Student: The target is the Streptomyces protein annotated as twitching motility protein PilT, or possibly one domain of it.

Its sequence: MTAHVVYDSGALIAVERGSAKFRYLHRTWRAAGITPVVPGPVLAQVWRGGARQYALAEFLKQCRVHVAYTVDDYRRAGWMLGHADLPNKQRPDAVDALVVLTAVLHHTDTVVTSDPADVAACAATLDWKLDPVVV

The starting antibody Fv: VH: EVQLLESGGGLVQPGGSLRLSCAASGLTFSDYAMTWVRQAPGKGLEWVSGISSYGGYTYYADSVKGRFTISRDNSKNTLYLQMNSLRAEDTAVYYCAKMGILYNSKGYWGQGTLVTVSS VL: DIQMTQSPSSLSASVGDRVTITCRSSQGILDYFAWYQQKPEKAPQSLIYAASYLQSGVPSRFSGSGSGTDFTLTISNLQPEDFATYYCQQLYSYPLTFGGGTKVEIK

Computed backbone of the complex, before any changes:
């Protein structure tokens, strides 16, 4: 049983938009004792400091924000970007690689994302089989 | 059970061509980069060529660049190696392989197919 | 290209011995490193991946260690089925180079 799930920026945007589907999934995981993990770089993608940040701030209290990456973690993320393959030769960005690496570090294959193709391409470079939850 | 099964080896004259195939089963083929490795009689292992999961990137050992072409058909779960302008020094057993990279990753090897380049 | 310097090229050992094989890369490769075992006239088999993780079915007398540039394969309590040739490989940068091999022979 997975003790963690990882949220990318699509999940946090779903919070801000009031998605009923995502709120149900989040509550279900929390009730099952699963701790959601938000990579620190994902927070940087969505945090703007406006009046609407209250909902996100309250939501983040229910999550673990992962900020402790080593230099070798960043090298591995860069390596993933250099080896990721997509049909149209687009490359995922550095945050996609760090989302995947965070899933690896927390021993989970579950990533909540609005863009499963990019995270799947990064995971494939490490032979990590993701089970993305699309929002 | 993961299986990698090479075919297409045989005897060919110098300057000739041969196409190797590798049928994969028991894994989601399109998830993985694939490689060809060869071993000349009595020699060690030599990496020959690699291809990314969708085929967007291909890589070759200097000894085969310009003569060999790696490709894949993900709809058929099949890896290919087109070998042109063959030389006696290309004589080897050719293995299809999926390399293991991460600590929850496994490597798999085929049984090999023999290519003999001789007059 | 990343050179993989494997040593020794051969060794003789008795059943029950502890043997150590080393492999050094010409630059840092993280843990993108594997060990393979090959018996005569057989395909290679994966032994250790990611420098230290045993492939399914590999006995615990095999262990791998190292990261960066220096890697070691250790076989404790050598058994008759362990007499084979061992290869290291880096998986960090193309071409994915192998070491020259170490033949482990019965003394």
């Amino acid at each position: 049983m997975t003790a963690h799930v990882v949220y990318d920026s699509g999940a946090l945007i779903a919070v801000e938009r009031g998605s009923a589907k995502f709120r149900y999934l989040h509550r279900t995981w929390r009730a099952a004792g699963i701790t959601p993990v938000v990579p620190g770089p994902v927070l940087a993608q969505v945090w703007r400091g406006g009046a609407r940040q209250y909902a996100l701030a309250e939501f983040l209290k229910q999550c673990r924000v992962h900020v402790a990456y080593t230099v070798d973690d960043y090298r591995r993320a860069g390596w993933m970007l250099g080896h990721a393959d997509l049909p149209n030769k687009q490359r995922p960005d550095a945050v996609d690689a760090l989302v995947v690496l965070t899933a690896v570090l927390h021993h989970t294959d579950t990533v909540v994302t609005s863009d499963p193709a990019d995270v799947a391409a990064c995971a494939a470079t490490l032979d990590w089989k993701l089970d993305p939850v699309v929002v | 059970e993961v299986q990698l099964l090479e075919s297409g080896g045989g005897l060919v004259q110098p300057g000739g061509s041969l196409r190797l195939s590798c049928a994969a089963s028991g894994l989601t083929f399109s998830d993985y980069a694939m490689t060809w490795v060869r071993q000349a009689p009595g020699k060690g292992l030599e990496w020959v060529s690699g291809i990314s999961s969708y085929g967007g990137y291909t890589y070759y050992a200097d000894s085969v660049k310009g003569r060999f072409t790696i490709s894949r058909d993900n709809s058929k779960n099949t890896l290919y190696l087109q070998m042109n302008s063959l030389r006696a020094e290309d004589t080897a057993v050719y293995y299809c392989a999926k390399m293991g990279i991460l600590y929850n990753s496994k490597g798999y090897w085929g049984q090999g197919t023999l290519v003999t380049v001789s007059s | 290209d990343i050179q993989m310097t494997q040593s020794p090229s051969s060794l003789s050992a008795s059943v029950g011995d502890r043997v150590t094989i080393t492999c050094r890369s010409s630059q840092g490769i993280l843990d993108y490193f594997a060990w393979y075992q090959q018996k005569p006239e057989k395909a290679p088999q994966s032994l250790i991946y990611a420098a230290s993780y045993l492939q399914s079915g590999v006995p615990s007398r095999f262990s791998g260690s190292g990261s960066g540039t220096d890697f070691t394969l250790t076989i404790s309590n050598l058994q008759p089925e362990d007499f084979a040739t061992y290869y290291c490989q880096q998986l960090y940068s193309y071409p994915l180079t192998f070491g020259g091999g170490t033949k482990v022979e019965i003394k």

Where is the site?

Tutor: It spans helical residues, including the target's Arg76, Trp79, Val104 and Leu126, and loops around Asp85 and Asp127. Numbering runs sequentially along each chain. All structures and binding effects here are computer predictions, not measurements. Each mutant is compared with the template, the best design so far. Initially that is the starting Fv, which has no reliable placement on the target.

Student: What do heavy Gly56Ala and Tyr57Met in CDR-H2 do, with light Tyr92Arg in CDR-L3?

Tutor: The predicted effect is negative. Two aromatic rings go, but the docking remains too uncertain to say why the mutant suffers.

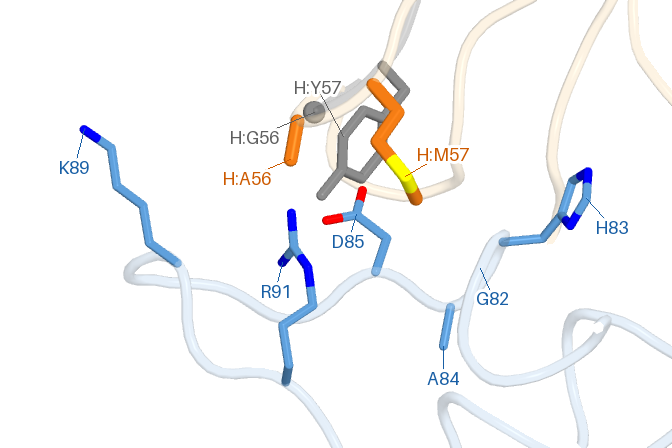
Heavy Gly56Ala and Tyr57Met near target Asp85 and Lys89, with old side chains gray, new ones orange and target residues blue. Dashes in these pictures mark polar contacts in a single prediction; the text goes by what most predictions agree on, which may be fewer bonds.

Student: And heavy Ser52Asn in CDR-H2?

Tutor: It scores below the template. The polar side chain grows, with no dependable contacts to interpret.

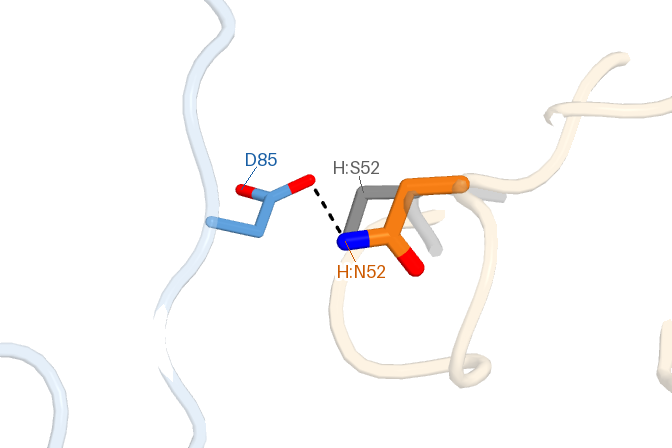
Heavy Ser52Asn near target Asp85.

Student: What about heavy Tyr32Met in CDR-H1, with light Leu30Gly and Tyr32Gln in CDR-L1?

Tutor: This mutant is predicted to bind worse. It gives up hydrophobic bulk, though its placement is too unsure to blame that.

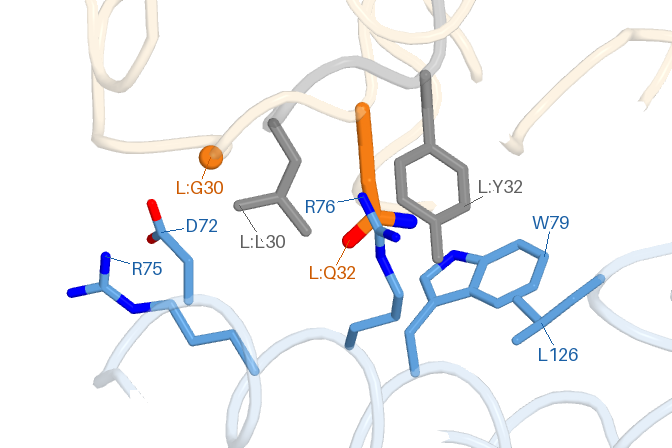
Light Leu30Gly and Tyr32Gln near target Arg76 and Trp79.

Student: In CDR-H3, how do heavy Lys98Trp, Ile101Tyr and Ser105Glu fare?

Tutor: They are predicted to be damaging together. The loop becomes bulkier and more negative, and still finds no settled position.

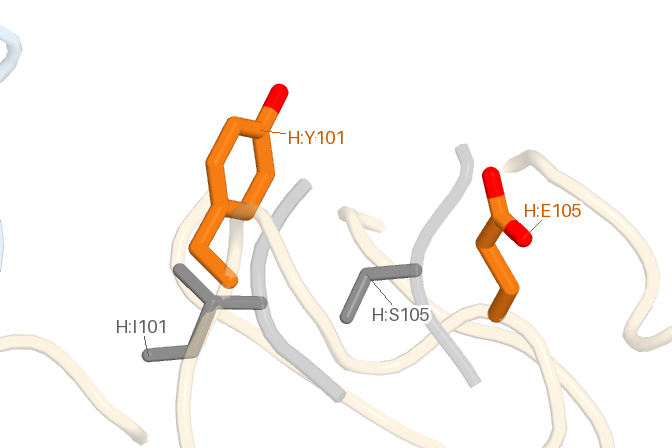
Heavy Ile101Tyr and Ser105Glu, with the old binder overlaid on the new pose and no target residue close enough to draw.

Student: Heavy Ile101Val alone?

Tutor: That scores below the template. Only a methyl group is lost, and no trustworthy contact explains the drop.

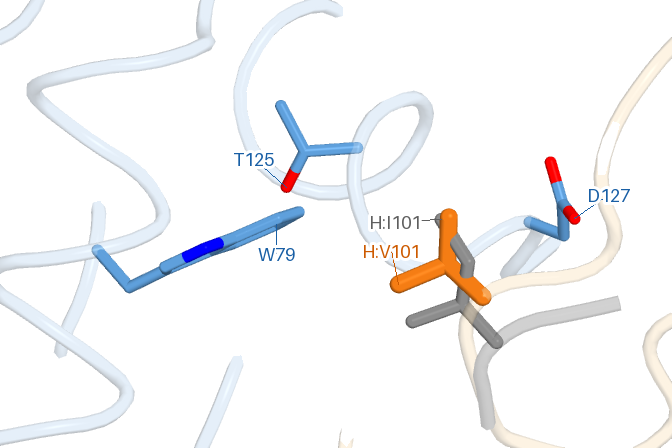
Heavy Ile101Val near target Trp79, Thr125 and Asp127.

Student: Heavy Gly55Tyr and Tyr57Met, with light Asp31Tyr?

Tutor: The predicted effect is negative. New rings in CDR-H2 and CDR-L1 leave the binding mode unresolved.

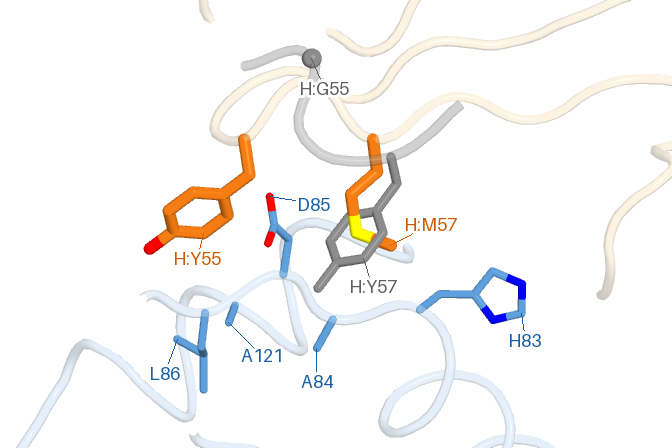
Heavy Gly55Tyr and Tyr57Met near target His83 and Asp85, with the old binder overlaid on the new pose.

Student: What of heavy Gly56Ser, Tyr57Asn and Asn104Gln?

Tutor: They are predicted to be tolerated, scoring about level with the template. Contacts do emerge: heavy Ser56 hydrogen-bonds to target Asp85 and heavy Gln104 rests against target Trp128, while heavy Asn57 has no consistent partner. The starting Fv remains the template.

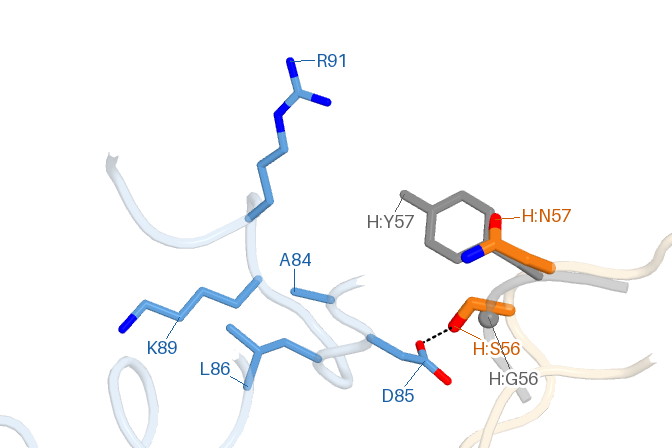
Heavy Gly56Ser and Tyr57Asn near target Asp85 and Lys89.

Student: Heavy Gly56Ile, Tyr57Ser and Gly100Arg?

Tutor: These are predicted to destabilize the complex. Replacing glycines can restrict a loop, but the placement is too doubtful to show a cause.

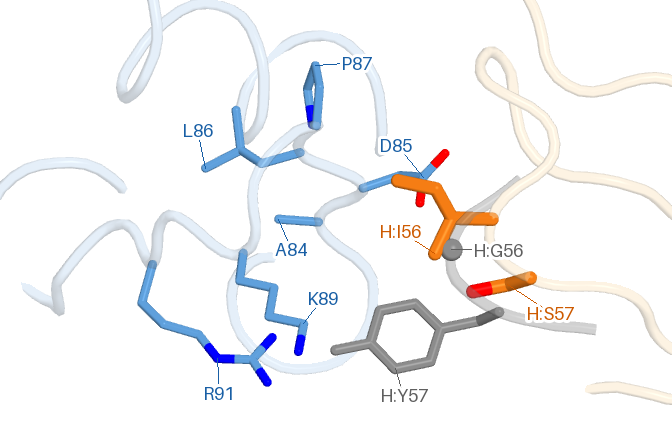
Heavy Gly56Ile and Tyr57Ser near target Asp85, Pro87 and Lys89.

Student: What does heavy Met99Arg do in CDR-H3?

Tutor: It is predicted to bind better and becomes the template. The Fv now has a defined position, with heavy Arg99 forming a salt bridge to target Asp127 and a hydrogen bond to the backbone of target Thr125. Methionine offers neither the charge nor the donors, so arginine probably anchors the loop.

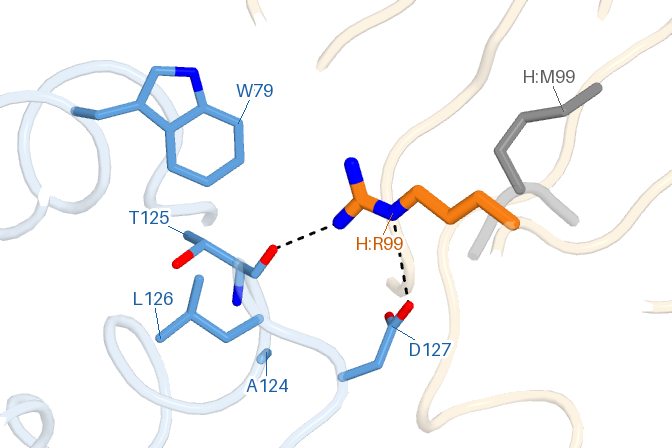
Heavy Met99Arg near target Thr125 and Asp127.

Student: And heavy Tyr54Arg in CDR-H2?

Tutor: This scores above the template and is carried forward. Like the tyrosine, the arginine lies against target Asp85 and hydrogen-bonds to it through the backbone. The gains are elsewhere: heavy Gly56 and Tyr57 reach target Lys89, and light Tyr32 hydrogen-bonds to target Arg76. Positive charge plausibly suits Asp85, though no salt bridge appears in this mutant.

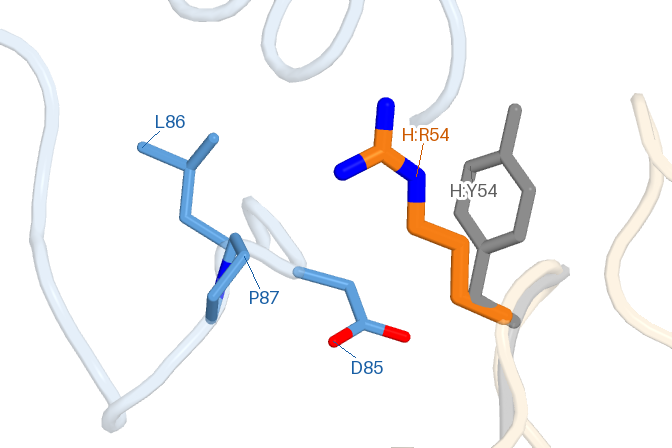
Heavy Tyr54Arg near target Asp85 and Pro87.

Student: How about heavy Leu102Tyr and Tyr103Trp, with light Tyr32Phe?

Tutor: The combination is predicted to be advantageous, giving a new template. Heavy Tyr102 keeps leucine's hydrophobic contacts with target Val104, Leu126 and Trp128, and adds hydrogen bonds to target Arg76 and, backbone to backbone, Leu126. Heavy Trp103 still covers target Val104, His107 and Trp128 but loses tyrosine's hydrogen bonds. Light Phe32 gives up its hydrogen bond to target Arg76, stays against Arg76 and Trp79, and reaches Leu126.

Around target Asp127, the backbone of heavy Ile101 takes hold as heavy Tyr32, Lys98 and Ser105 let go. A closer CDR-H3 fit may explain the gain, but no single mutation can be credited.

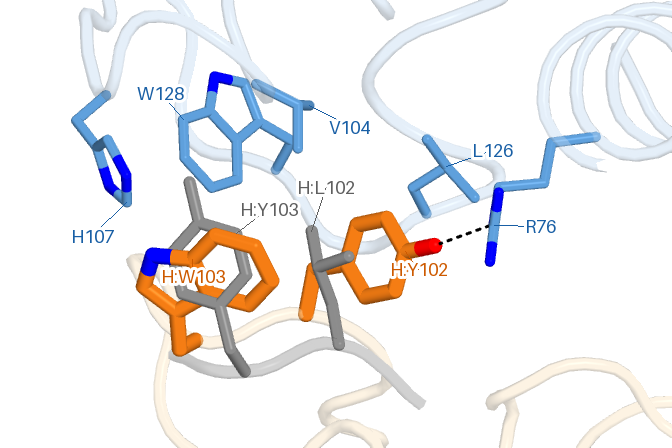
Heavy Leu102Tyr and Tyr103Trp near target Arg76, Val104, Leu126 and Trp128.

Student: What happens with heavy Arg99Leu?

Tutor: It is predicted to bind far worse. Leucine only grazes target Asp127, losing the salt bridge and the bond to Thr125. The backbone bonds from heavy Ile101 and Tyr102 also go. Heavy Lys98 bridges to Asp127 instead, apparently a poor substitute, which suggests that arginine positions the whole loop.

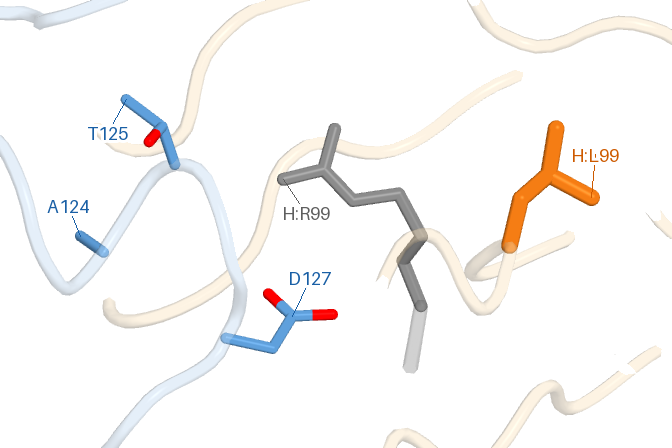
Heavy Arg99Leu near target Thr125 and Asp127.

Student: And heavy Asp31Ser, Ala33Ser and Arg99Ser?

Tutor: The predicted effect is strongly negative. The two CDR-H1 positions have little contact before or after. Heavy Ser99 is polar but short and uncharged, and the same bonds disappear as with leucine. Losing arginine is the likeliest cause.

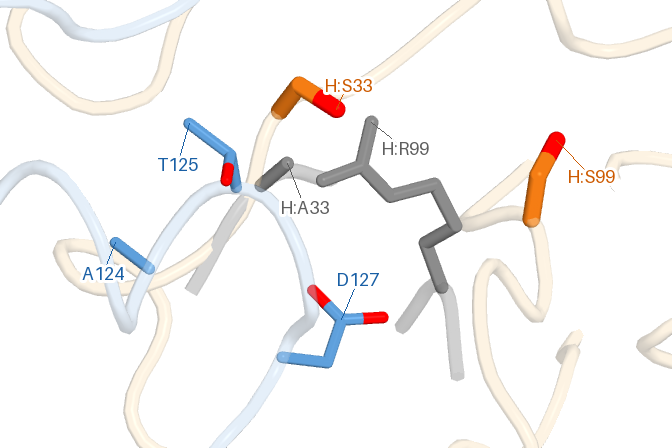
Heavy Arg99Ser and Ala33Ser near target Thr125 and Asp127.

Student: Heavy Arg54Ser and Arg99Pro, with light Phe32Tyr?

Tutor: This mutant scores far below the template. Heavy Ser54 hydrogen-bonds to target Asp85 and light Tyr32 to target Arg76, but heavy Pro99 cannot keep arginine's hold on target Thr125 and Asp127. Heavy Gly55 and Gly56 also lose backbone bonds to Asp85. Position 99 is the main suspect, though the other mutations may contribute.

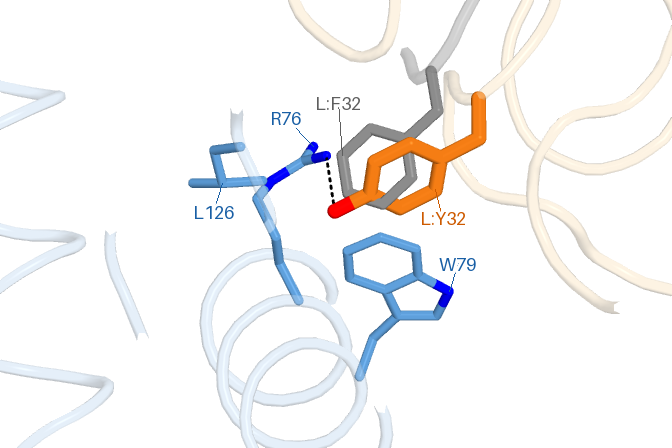
Light Phe32Tyr near target Arg76, Trp79 and Leu126.

Student: What about heavy Ser52Lys, Gly56Ser and Trp103Ser?

Tutor: Together they are predicted to stabilize the complex, and all are kept. Heavy Lys52 loses serine's hydrogen bond to target Asp85 and only brushes His83. Heavy Ser56 replaces glycine's backbone bonds to target Asp85 and Lys89 with a side-chain bond to Asp85, while heavy Arg54 trades its backbone bond for a salt bridge there. Heavy Ser103 leaves tryptophan's patch on target Val104, His107 and Trp128 to sit against Asp127. Better charge pairing may outweigh the lost packing, but the mutations' effects cannot be separated.

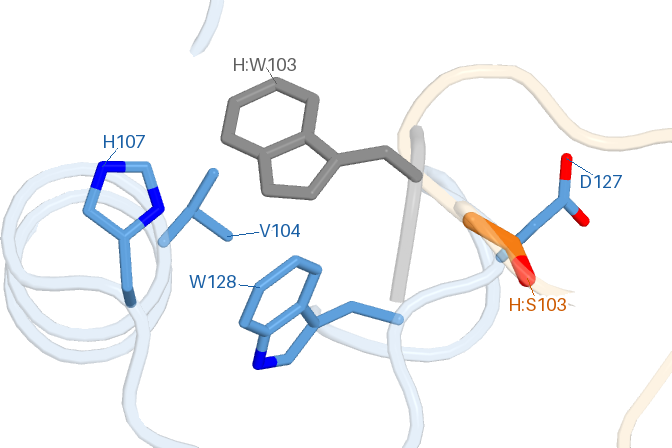
Heavy Trp103Ser near target Val104, His107, Asp127 and Trp128.

Student: And light Leu91Gly in CDR-L3?

Tutor: It is predicted to be very damaging, so the template stands. Either residue has only marginal contact with target Trp79, yet heavy Ile101 loses its packing against target Trp79 and Leu126, and heavy Tyr57 leaves target Asp85. The leucine may support CDR-H3 from behind.

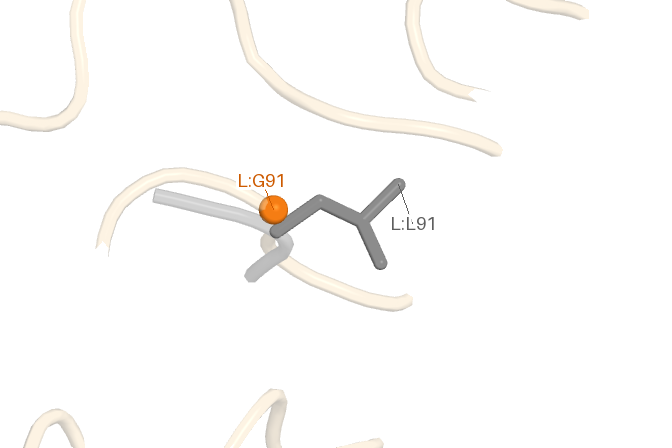
Light Leu91Gly, with no target residue close enough to draw.

Student: Which design is best overall?

Tutor: The one carrying heavy Ser52Lys, Tyr54Arg, Gly56Ser, Met99Arg, Leu102Tyr and Tyr103Ser, with light Tyr32Phe. It is predicted to bind far better than the start, with a confidently modelled interface.

Its sequence: VH: EVQLLESGGGLVQPGGSLRLSCAASGLTFSDYAMTWVRQAPGKGLEWVSGIKSRGSYTYYADSVKGRFTISRDNSKNTLYLQMNSLRAEDTAVYYCAKRGIYSNSKGYWGQGTLVTVSS VL: DIQMTQSPSSLSASVGDRVTITCRSSQGILDFFAWYQQKPEKAPQSLIYAASYLQSGVPSRFSGSGSGTDFTLTISNLQPEDFATYYCQQLYSYPLTFGGGTKVEIK

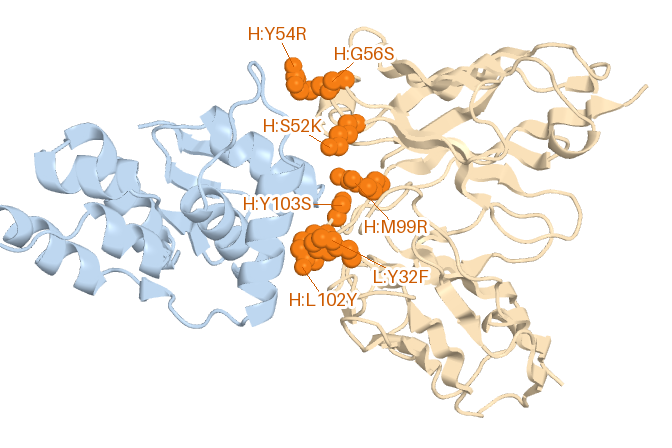
The whole final complex, with the target pale blue, the binder pale orange and side chains that differ from the start as orange spheres.

Student: So what does this target want from a binder?

Tutor: Above all, the predictions favor arginine at heavy 99, pairing with target Asp127 and the Thr125 backbone. Beside it they favor hydrophobic side chains: heavy Ile101 and light Phe32 against target Trp79 and Leu126, and heavy Tyr102 across target Val104, Leu126 and Trp128, with its hydroxyl available to Arg76.

Target Asp85 is met by a positive charge at heavy 54 and a small hydrogen-bond donor at heavy 56. On the light chain, Asp31 pairs with target Arg76, Leu30 lies along the same helix, and Tyr92 contacts target Trp79, though none is tested alone. Heavy 103 need not be large. The predictions argue against giving up heavy Arg99, or trimming light Leu91 to glycine just because it has so little contact with the target.